The target was the excreted virulence factor EspC (Type VII ESX diderm) from Cellulomonas sp. SLBN-39, possibly a single domain of it. Its site was a helical surface mixing small, aromatic and charged residues.

Target sequence: MVSTPSTHPPDSSEAFERLLEDRGRALDAAGDTDGAGGLSSVRGLIWYAKGHEGVISATRAYTFASHRAEAYEQEADLYAHAGDVAREQVARRAAAAIRDVMAEGLGG

Starting minibinder, 73 residues: MSAVSEPIARGIKEFYRANAGGPGAPRMLRDFVDGILEHARSPISDDEAWERLAERVREVAEQVIDAFEAARR

Co-folded model of the target and the binder:
């Protein structure tokens, strides 16, 4: 079976993980450390879950990414309320990077 | 001590090694660790147990950063 390995865990997180890694490195190289950090936090969550669950589905990995983005957005809202613009923007850039990668993976 | 298992310590080291040299590598590792700790939070209802794990995992992460950065000098 030619090219079978690339299609035979079709519902696994591996393609999404690769996108997170590649995009995270690109963001860091472009100076968006906050976005790179956001993507890295999703990678950590997926990595840890795989250690306990084995193979993680793509659907579950996207759920993890959505939860991380929501967490950053909630943090940003709290910082905005406190008047801490710098920390607000850090959290918002992290969330935005996550949501952009999620959209790219789904469109992809 | 079993608080920071060998697989976790190895995962932290491998993640940093793959990103070392980039300007945001320390930040990326710290956020990677935050992701680990957030998922680990769910099965740990004991706040003190979770905080002890978080402290030890973050300490390992800082040790990894320090070791790689020292070697780069």
């Amino acid at each position: 079976m030619v090219s079978t390995p690339s299609t035979h865990p079709p519902d696994s997180s591996e393609a999404f993980e690769r996108l997170l890694e590649d995009r995270g490195r690109a963001l860091d190289a472009a100076g968006d450390t906050d976005g790179a950090g956001g993507l890295s936090s999703v990678r950590g969550l997926i990595w840890y879950a795989k250690g306990h669950e084995g193979v993680i589905s793509a659907t579950r990995a996207y759920t993890f990414a959505s939860h991380r983005a929501e967490a950053y957005e909630q943090e940003a809202d709290l910082y905005a309320h406190a008047g801490d613009v710098a920390r607000e923007q850090v959290a918002r850039r992290a969330a935005a990077a996550i949501r952009d990668v999620m959209a790219e993976g789904l469109g992809g | 001590m079993s608080a920071v298992s060998e697989p976790i310590a190895r995962g932290i080291k491998e993640f940093y090694r793959a990103n070392a040299g980039g300007p945001g590598a320390p930040r990326m590792l710290r956020d990677f660790v935050d992701g680990i700790l957030e998922h680990a939070r769910s099965p740990i209802s004991d706040d003190e147990a979770w905080e002890r794990l978080a402290e030890r995992v973050r300490e390992v992460a800082e040790q990894v950063i320090d070791a790689f950065e020292a070697a780069r000098r």

The binder met this surface with two helices and the loop between them. On its second helix, F32 and I36 lay against target G44 and W47, and H39 against target L45, Y48, A49 and F64. All structures and outcomes here came from computed predictions, not from measurements. Each variant was made by mutating the best design so far and was compared with it.

## Variant 1

A18->V, M28->A, F32->V and I36->A greatly decreased predicted affinity. The model could not place this variant reliably. Binder M28, F32 and I36 had covered the target from D28 to Y48, so shortening them together probably removed too much hydrophobic packing.

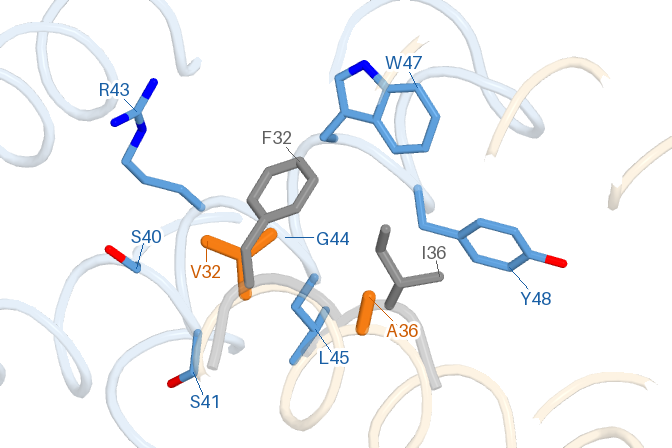
F32->V and I36->A overlaid on the earlier pose near target G44, W47 and Y48, with old side chains gray, new ones orange and target residues blue. Throughout, dashed lines are the polar contacts of just the one model drawn; some don't hold up in repeat predictions, and the text doesn't count them.

## Variant 2

With G21->D, G22->L, D31->N and H39->Y, predicted binding was stronger. In place of loop glycines that had offered little contact, D21 formed a salt bridge with target R25, and L22 rested on target R25, D28 and A29. Binder N31 added a hydrogen bond to target Y72. The longer Y39 kept the histidine's contacts, reached target H52 and hydrogen-bonded to target E53. Any of these could have helped, and all four were carried forward.

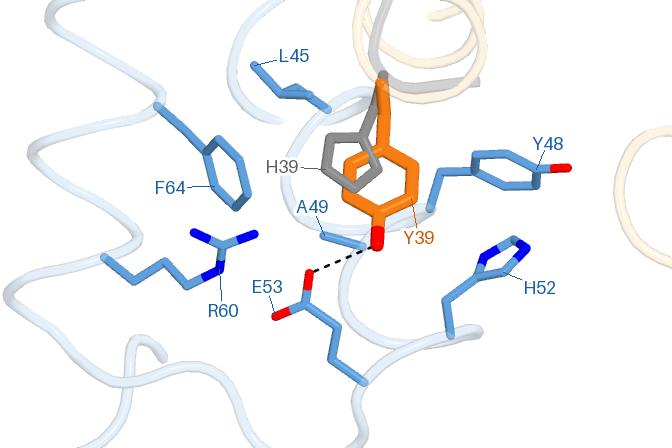
H39->Y among target Y48, H52, E53 and F64.

## Variant 3

P7->Y, N19->H, M28->L and N31->E left predicted affinity about the same. Binder Y7 gained packing against target W47, Y48 and G51, while position 19 switched its hydrogen bond from target R25 to R43. Binder L28 retained methionine's partners, and E31 still bonded to target Y72. Reduced packing by binder L22 may have offset any gain. The mutations were not kept.

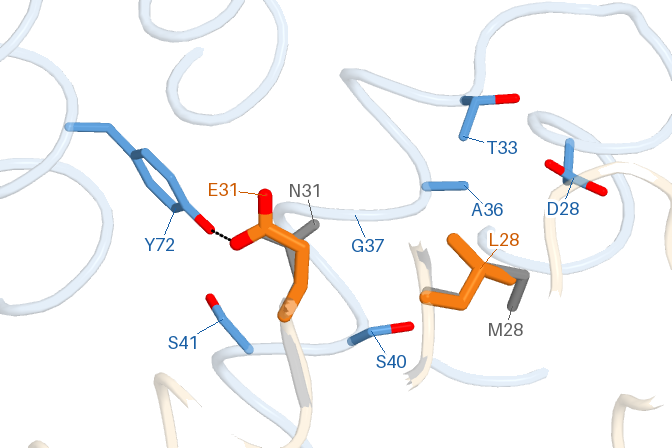
M28->L and N31->E near target D28, A36, G37 and Y72.

## Variant 4

P7->K, R27->Y and P43->L increased predicted affinity. Binder K7 settled against target W47, and L43 reached target H52, where proline had made no steady contact. Position 27 traded its salt bridge with target D34 for packing on target G37, whose lack of a side chain leaves room for a ring. Replacing prolines may also have steadied both helices. This became the best design so far.

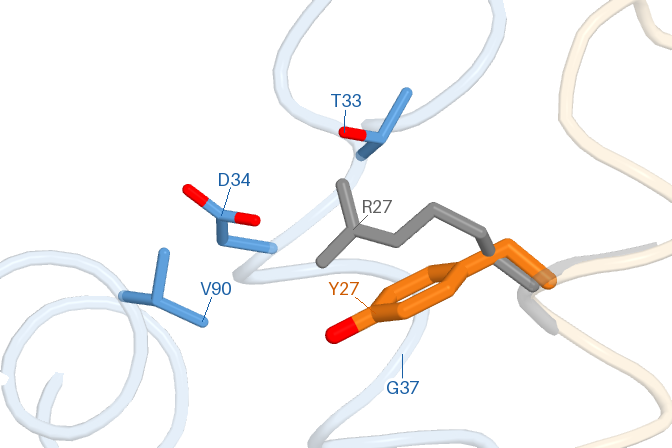
R27->Y beside target T33, D34 and G37.

## Variant 5

After N31->E, Y39->F and A40->L, the design was far less likely to bind, by the model. The pose shifted: binder positions 31 and 40 lost steady contact, and F39 only grazed target F64. Since E31 had been tolerated in variant 3, likelier causes were the missing tyrosine hydroxyl, which can bond to target E53, or leucine crowding target Y48.

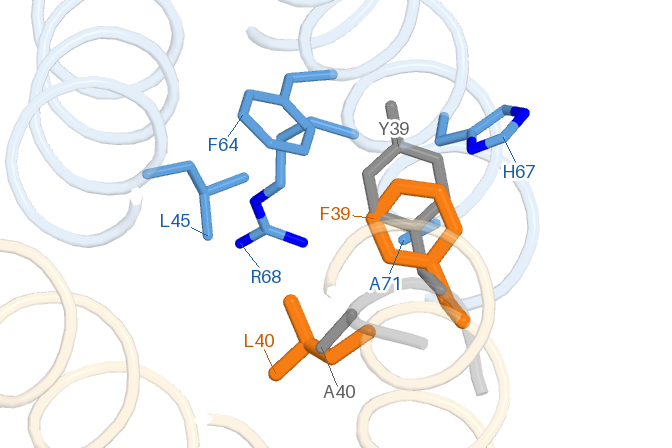
Y39->F and A40->L near target L45, F64 and R68, with the old binder overlaid on the new pose.

## Variant 6

S5->V, I12->A and N19->H made no clear difference to predicted binding. Binder positions 5 and 12 had no steady target contact before or after. H19 leaned on target R25 and moved its hydrogen bond to target R43, apparently an even exchange. Variant 4 remained the best design so far.

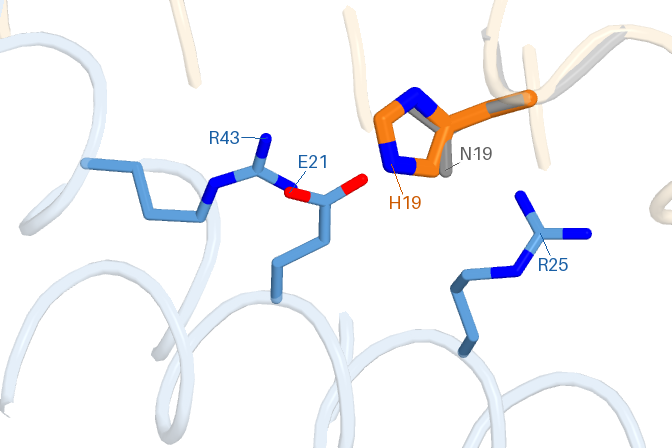
N19->H near target E21, R25 and R43.

## Variant 7

With F15->P, D21->S, F32->Y and I36->T, predicted binding was much weaker. Binder position 15 lost its packing on target R43, and position 21 its salt bridge to target R25. Proline may have disrupted the first helix. Binder Y32 and T36 stayed in contact but brought hydroxyls into a largely nonpolar patch, a possible cost despite T36's hydrogen bond to the target G44 backbone.

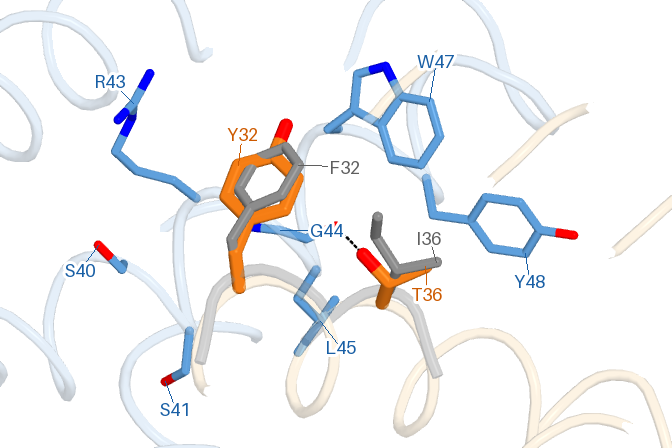
F32->Y and I36->T against target G44, W47 and Y48.

## Variant 8

F15->M, F32->I and Y39->S sharply decreased predicted affinity. No dependable pose emerged. The replaced rings had covered target R43, W47, Y48 and their neighbours, a surface that the new side chains, serine especially, probably could not span.

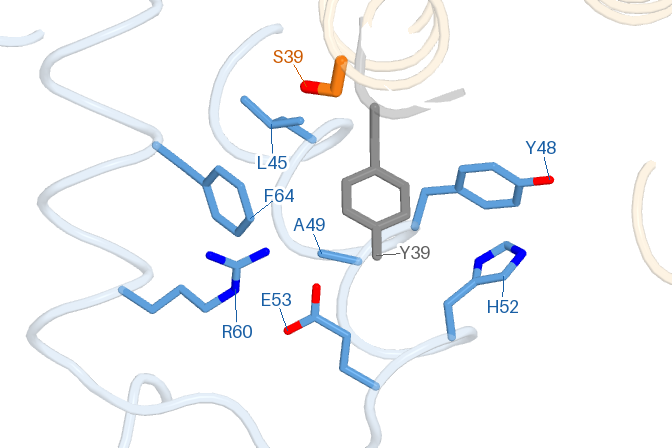
Y39->S overlaid on the earlier pose near target Y48, E53 and F64.

## Variant 9

A18->L, F32->L, I36->F and L43->Y weakened predicted binding. Binder positions 18, 32 and 36 kept their partners, and Y43 even added a hydrogen bond to target E53. However, binder K7, I8 and E38 lost packing on target W47, Y48 and R68, respectively. Redistributing bulk at the centre may have loosened the surrounding fit.

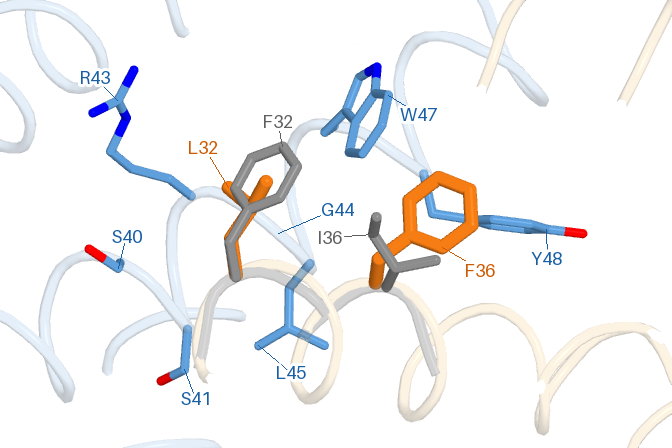
F32->L and I36->F against target R43, G44, W47 and Y48.

## Variant 10

Following Y27->R, N31->E and E38->S, predicted affinity was essentially unchanged. Binder R27 regained its salt bridge with target D34, S38 gave up the one with target R68, and E31 kept the bond to target Y72. The changes may have cancelled, or each mattered little. None was retained.

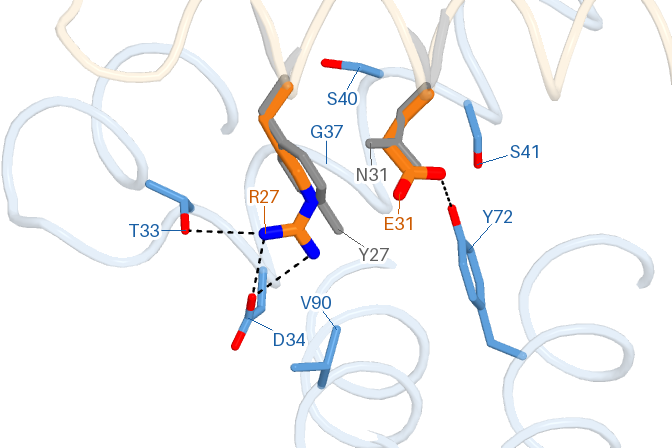
N31->E and Y27->R near target T33, D34, G37 and Y72.

## Variant 11

F15->W, N31->V, F32->Y and E38->Y made binding much less likely, by the model. The placement was too uncertain to assign contacts. Valine could not have kept the side-chain bond to target Y72, and larger rings at binder positions 15 and 32 may have crowded each other around target R43.

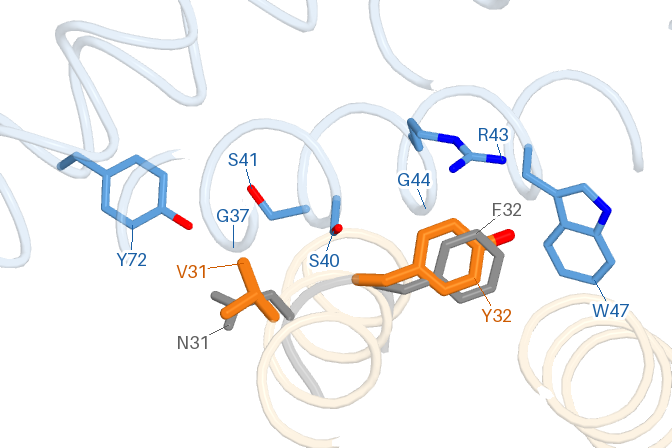
N31->V and F32->Y overlaid on the earlier pose near target R43, W47 and Y72.

## Variant 12

With G24->A, E38->R and L43->F, predicted binding held about level. Binder A24 preserved the backbone hydrogen bond to target D28, and F43 touched target Y48 as well as H52. Binder R38 brought positive charge close to target R68 but paired with target E75, which perhaps compensated. The variant was not adopted.

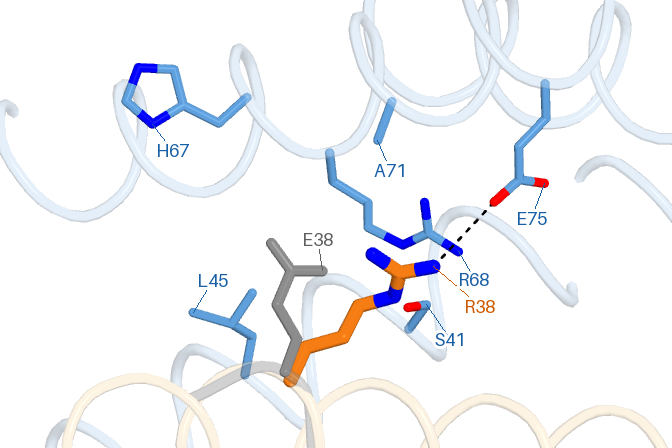
E38->R near target R68 and E75.

## Variant 13

A18->W, D21->L and G24->H decreased predicted affinity. Binder W18 kept the backbone bond to target R25, but L21 lost the salt bridge to it. Although H24 hydrogen-bonded to target D28, binder L22 and M28 no longer packed against that residue. The lost charge pair or a disturbed loop could explain the decline.

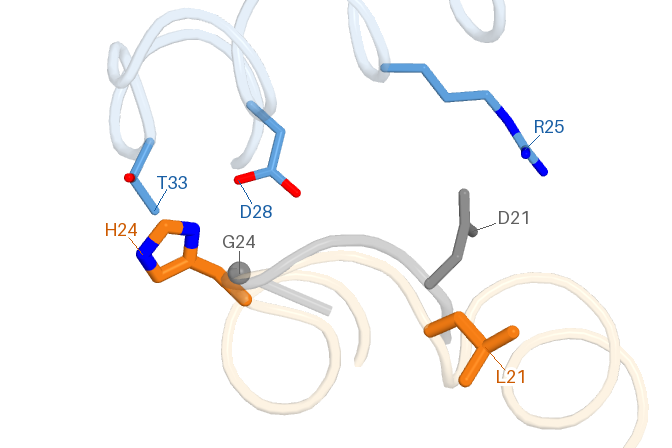
G24->H and D21->L near target R25, D28 and T33.

## Variant 14

N31->D, I36->V and E38->W left the design about as likely to bind, by the model. Binder V36 retained isoleucine's partners, while D31 lost the bond to target Y72. W38 replaced a salt bridge with packing across target L45, H67, R68 and A71, possibly balancing the losses. Variant 4 was retained.

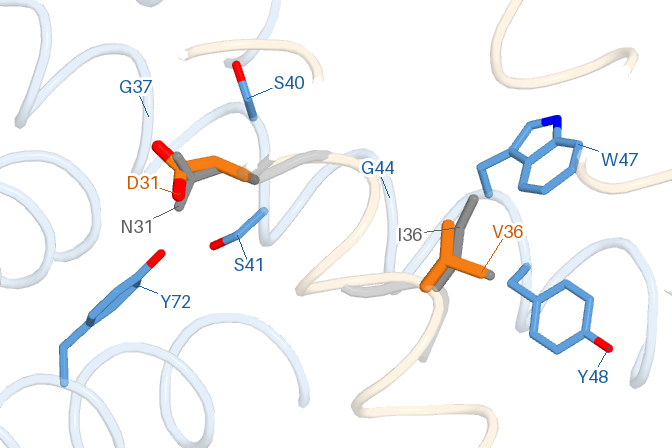
I36->V and N31->D near target G37, G44, W47 and Y72.

## Variant 15

On introducing F15->Y, A18->I, L22->V and Y27->F, predicted binding became weaker. Binder Y15 exchanged packing on target R43 for a hydrogen bond to target S40. I18 lost the backbone bond to target R25, and the shorter V22 reached only target D28. Binder F27 kept tyrosine's contacts, suggesting that the cost arose at the other positions.

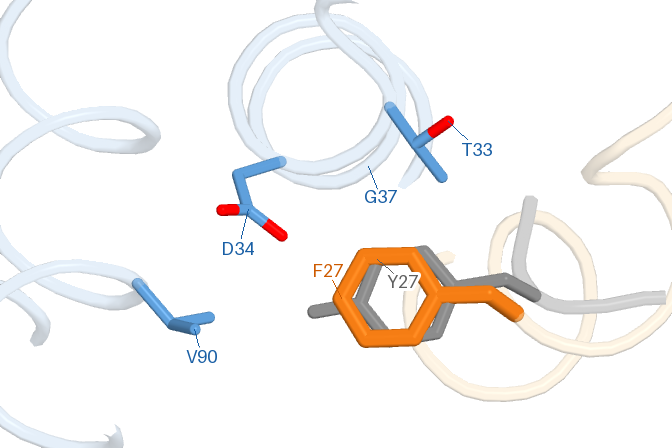
Y27->F beside target T33 and G37.

## Variant 16

F15->R, F32->Y and Y39->F produced a large decrease in predicted affinity. The model found no convincing arrangement for the complex. Plausible causes included repulsion between binder R15 and target R43, a buried hydroxyl at binder position 32, and loss of the bond to target E53.

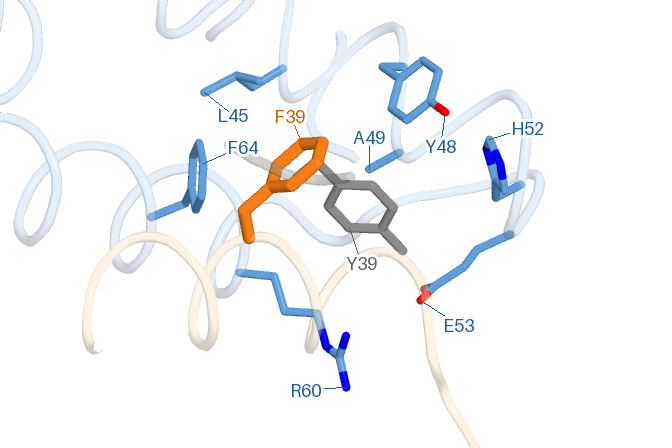
Y39->F near target Y48, H52, E53 and F64.

## The final design

Variant 4 was the best overall, with far stronger predicted binding than the start. It carried P7->K, G21->D, G22->L, R27->Y, D31->N, H39->Y and P43->L.

Final sequence: MSAVSEKIARGIKEFYRANADLPGAPYMLRNFVDGILEYARSLISDDEAWERLAERVREVAEQVIDAFEAARR

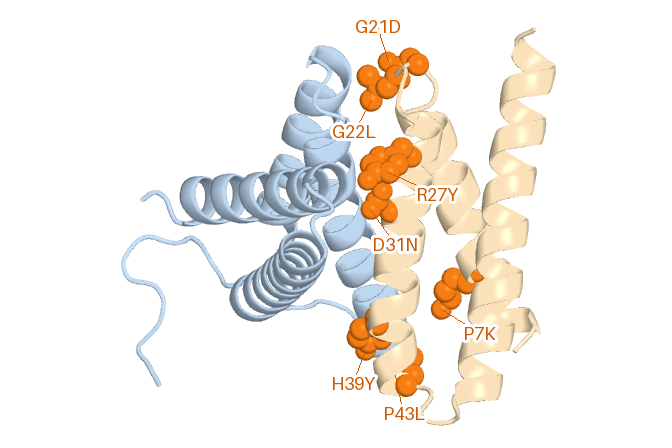
The final complex, with the target pale blue, the binder pale orange and side chains differing from the start as orange spheres.

Because mutations always came in groups, preferences at single positions remained inferences. The predictions favored a hydrophobic centre: phenylalanines at binder positions 15 and 32, together covering target R43, G44 and W47, and a branched aliphatic residue at 36 against target W47 and Y48. They also favored tyrosine at binder position 39, packing from target L45 to F64 while bonding to target E53. In the binder loop, they favored aspartate at 21 opposite target R25, with leucine at 22. Binder K7, Y27 and L43 were favored as a set around the rim, while positions 19, 27, 31 and 38 accepted quite different side chains.

The predictions disfavored combinations that stripped bulk from the centre, added hydroxyls at binder positions 32 or 36, removed the tyrosine hydroxyl at 39, or replaced binder F15 or D21.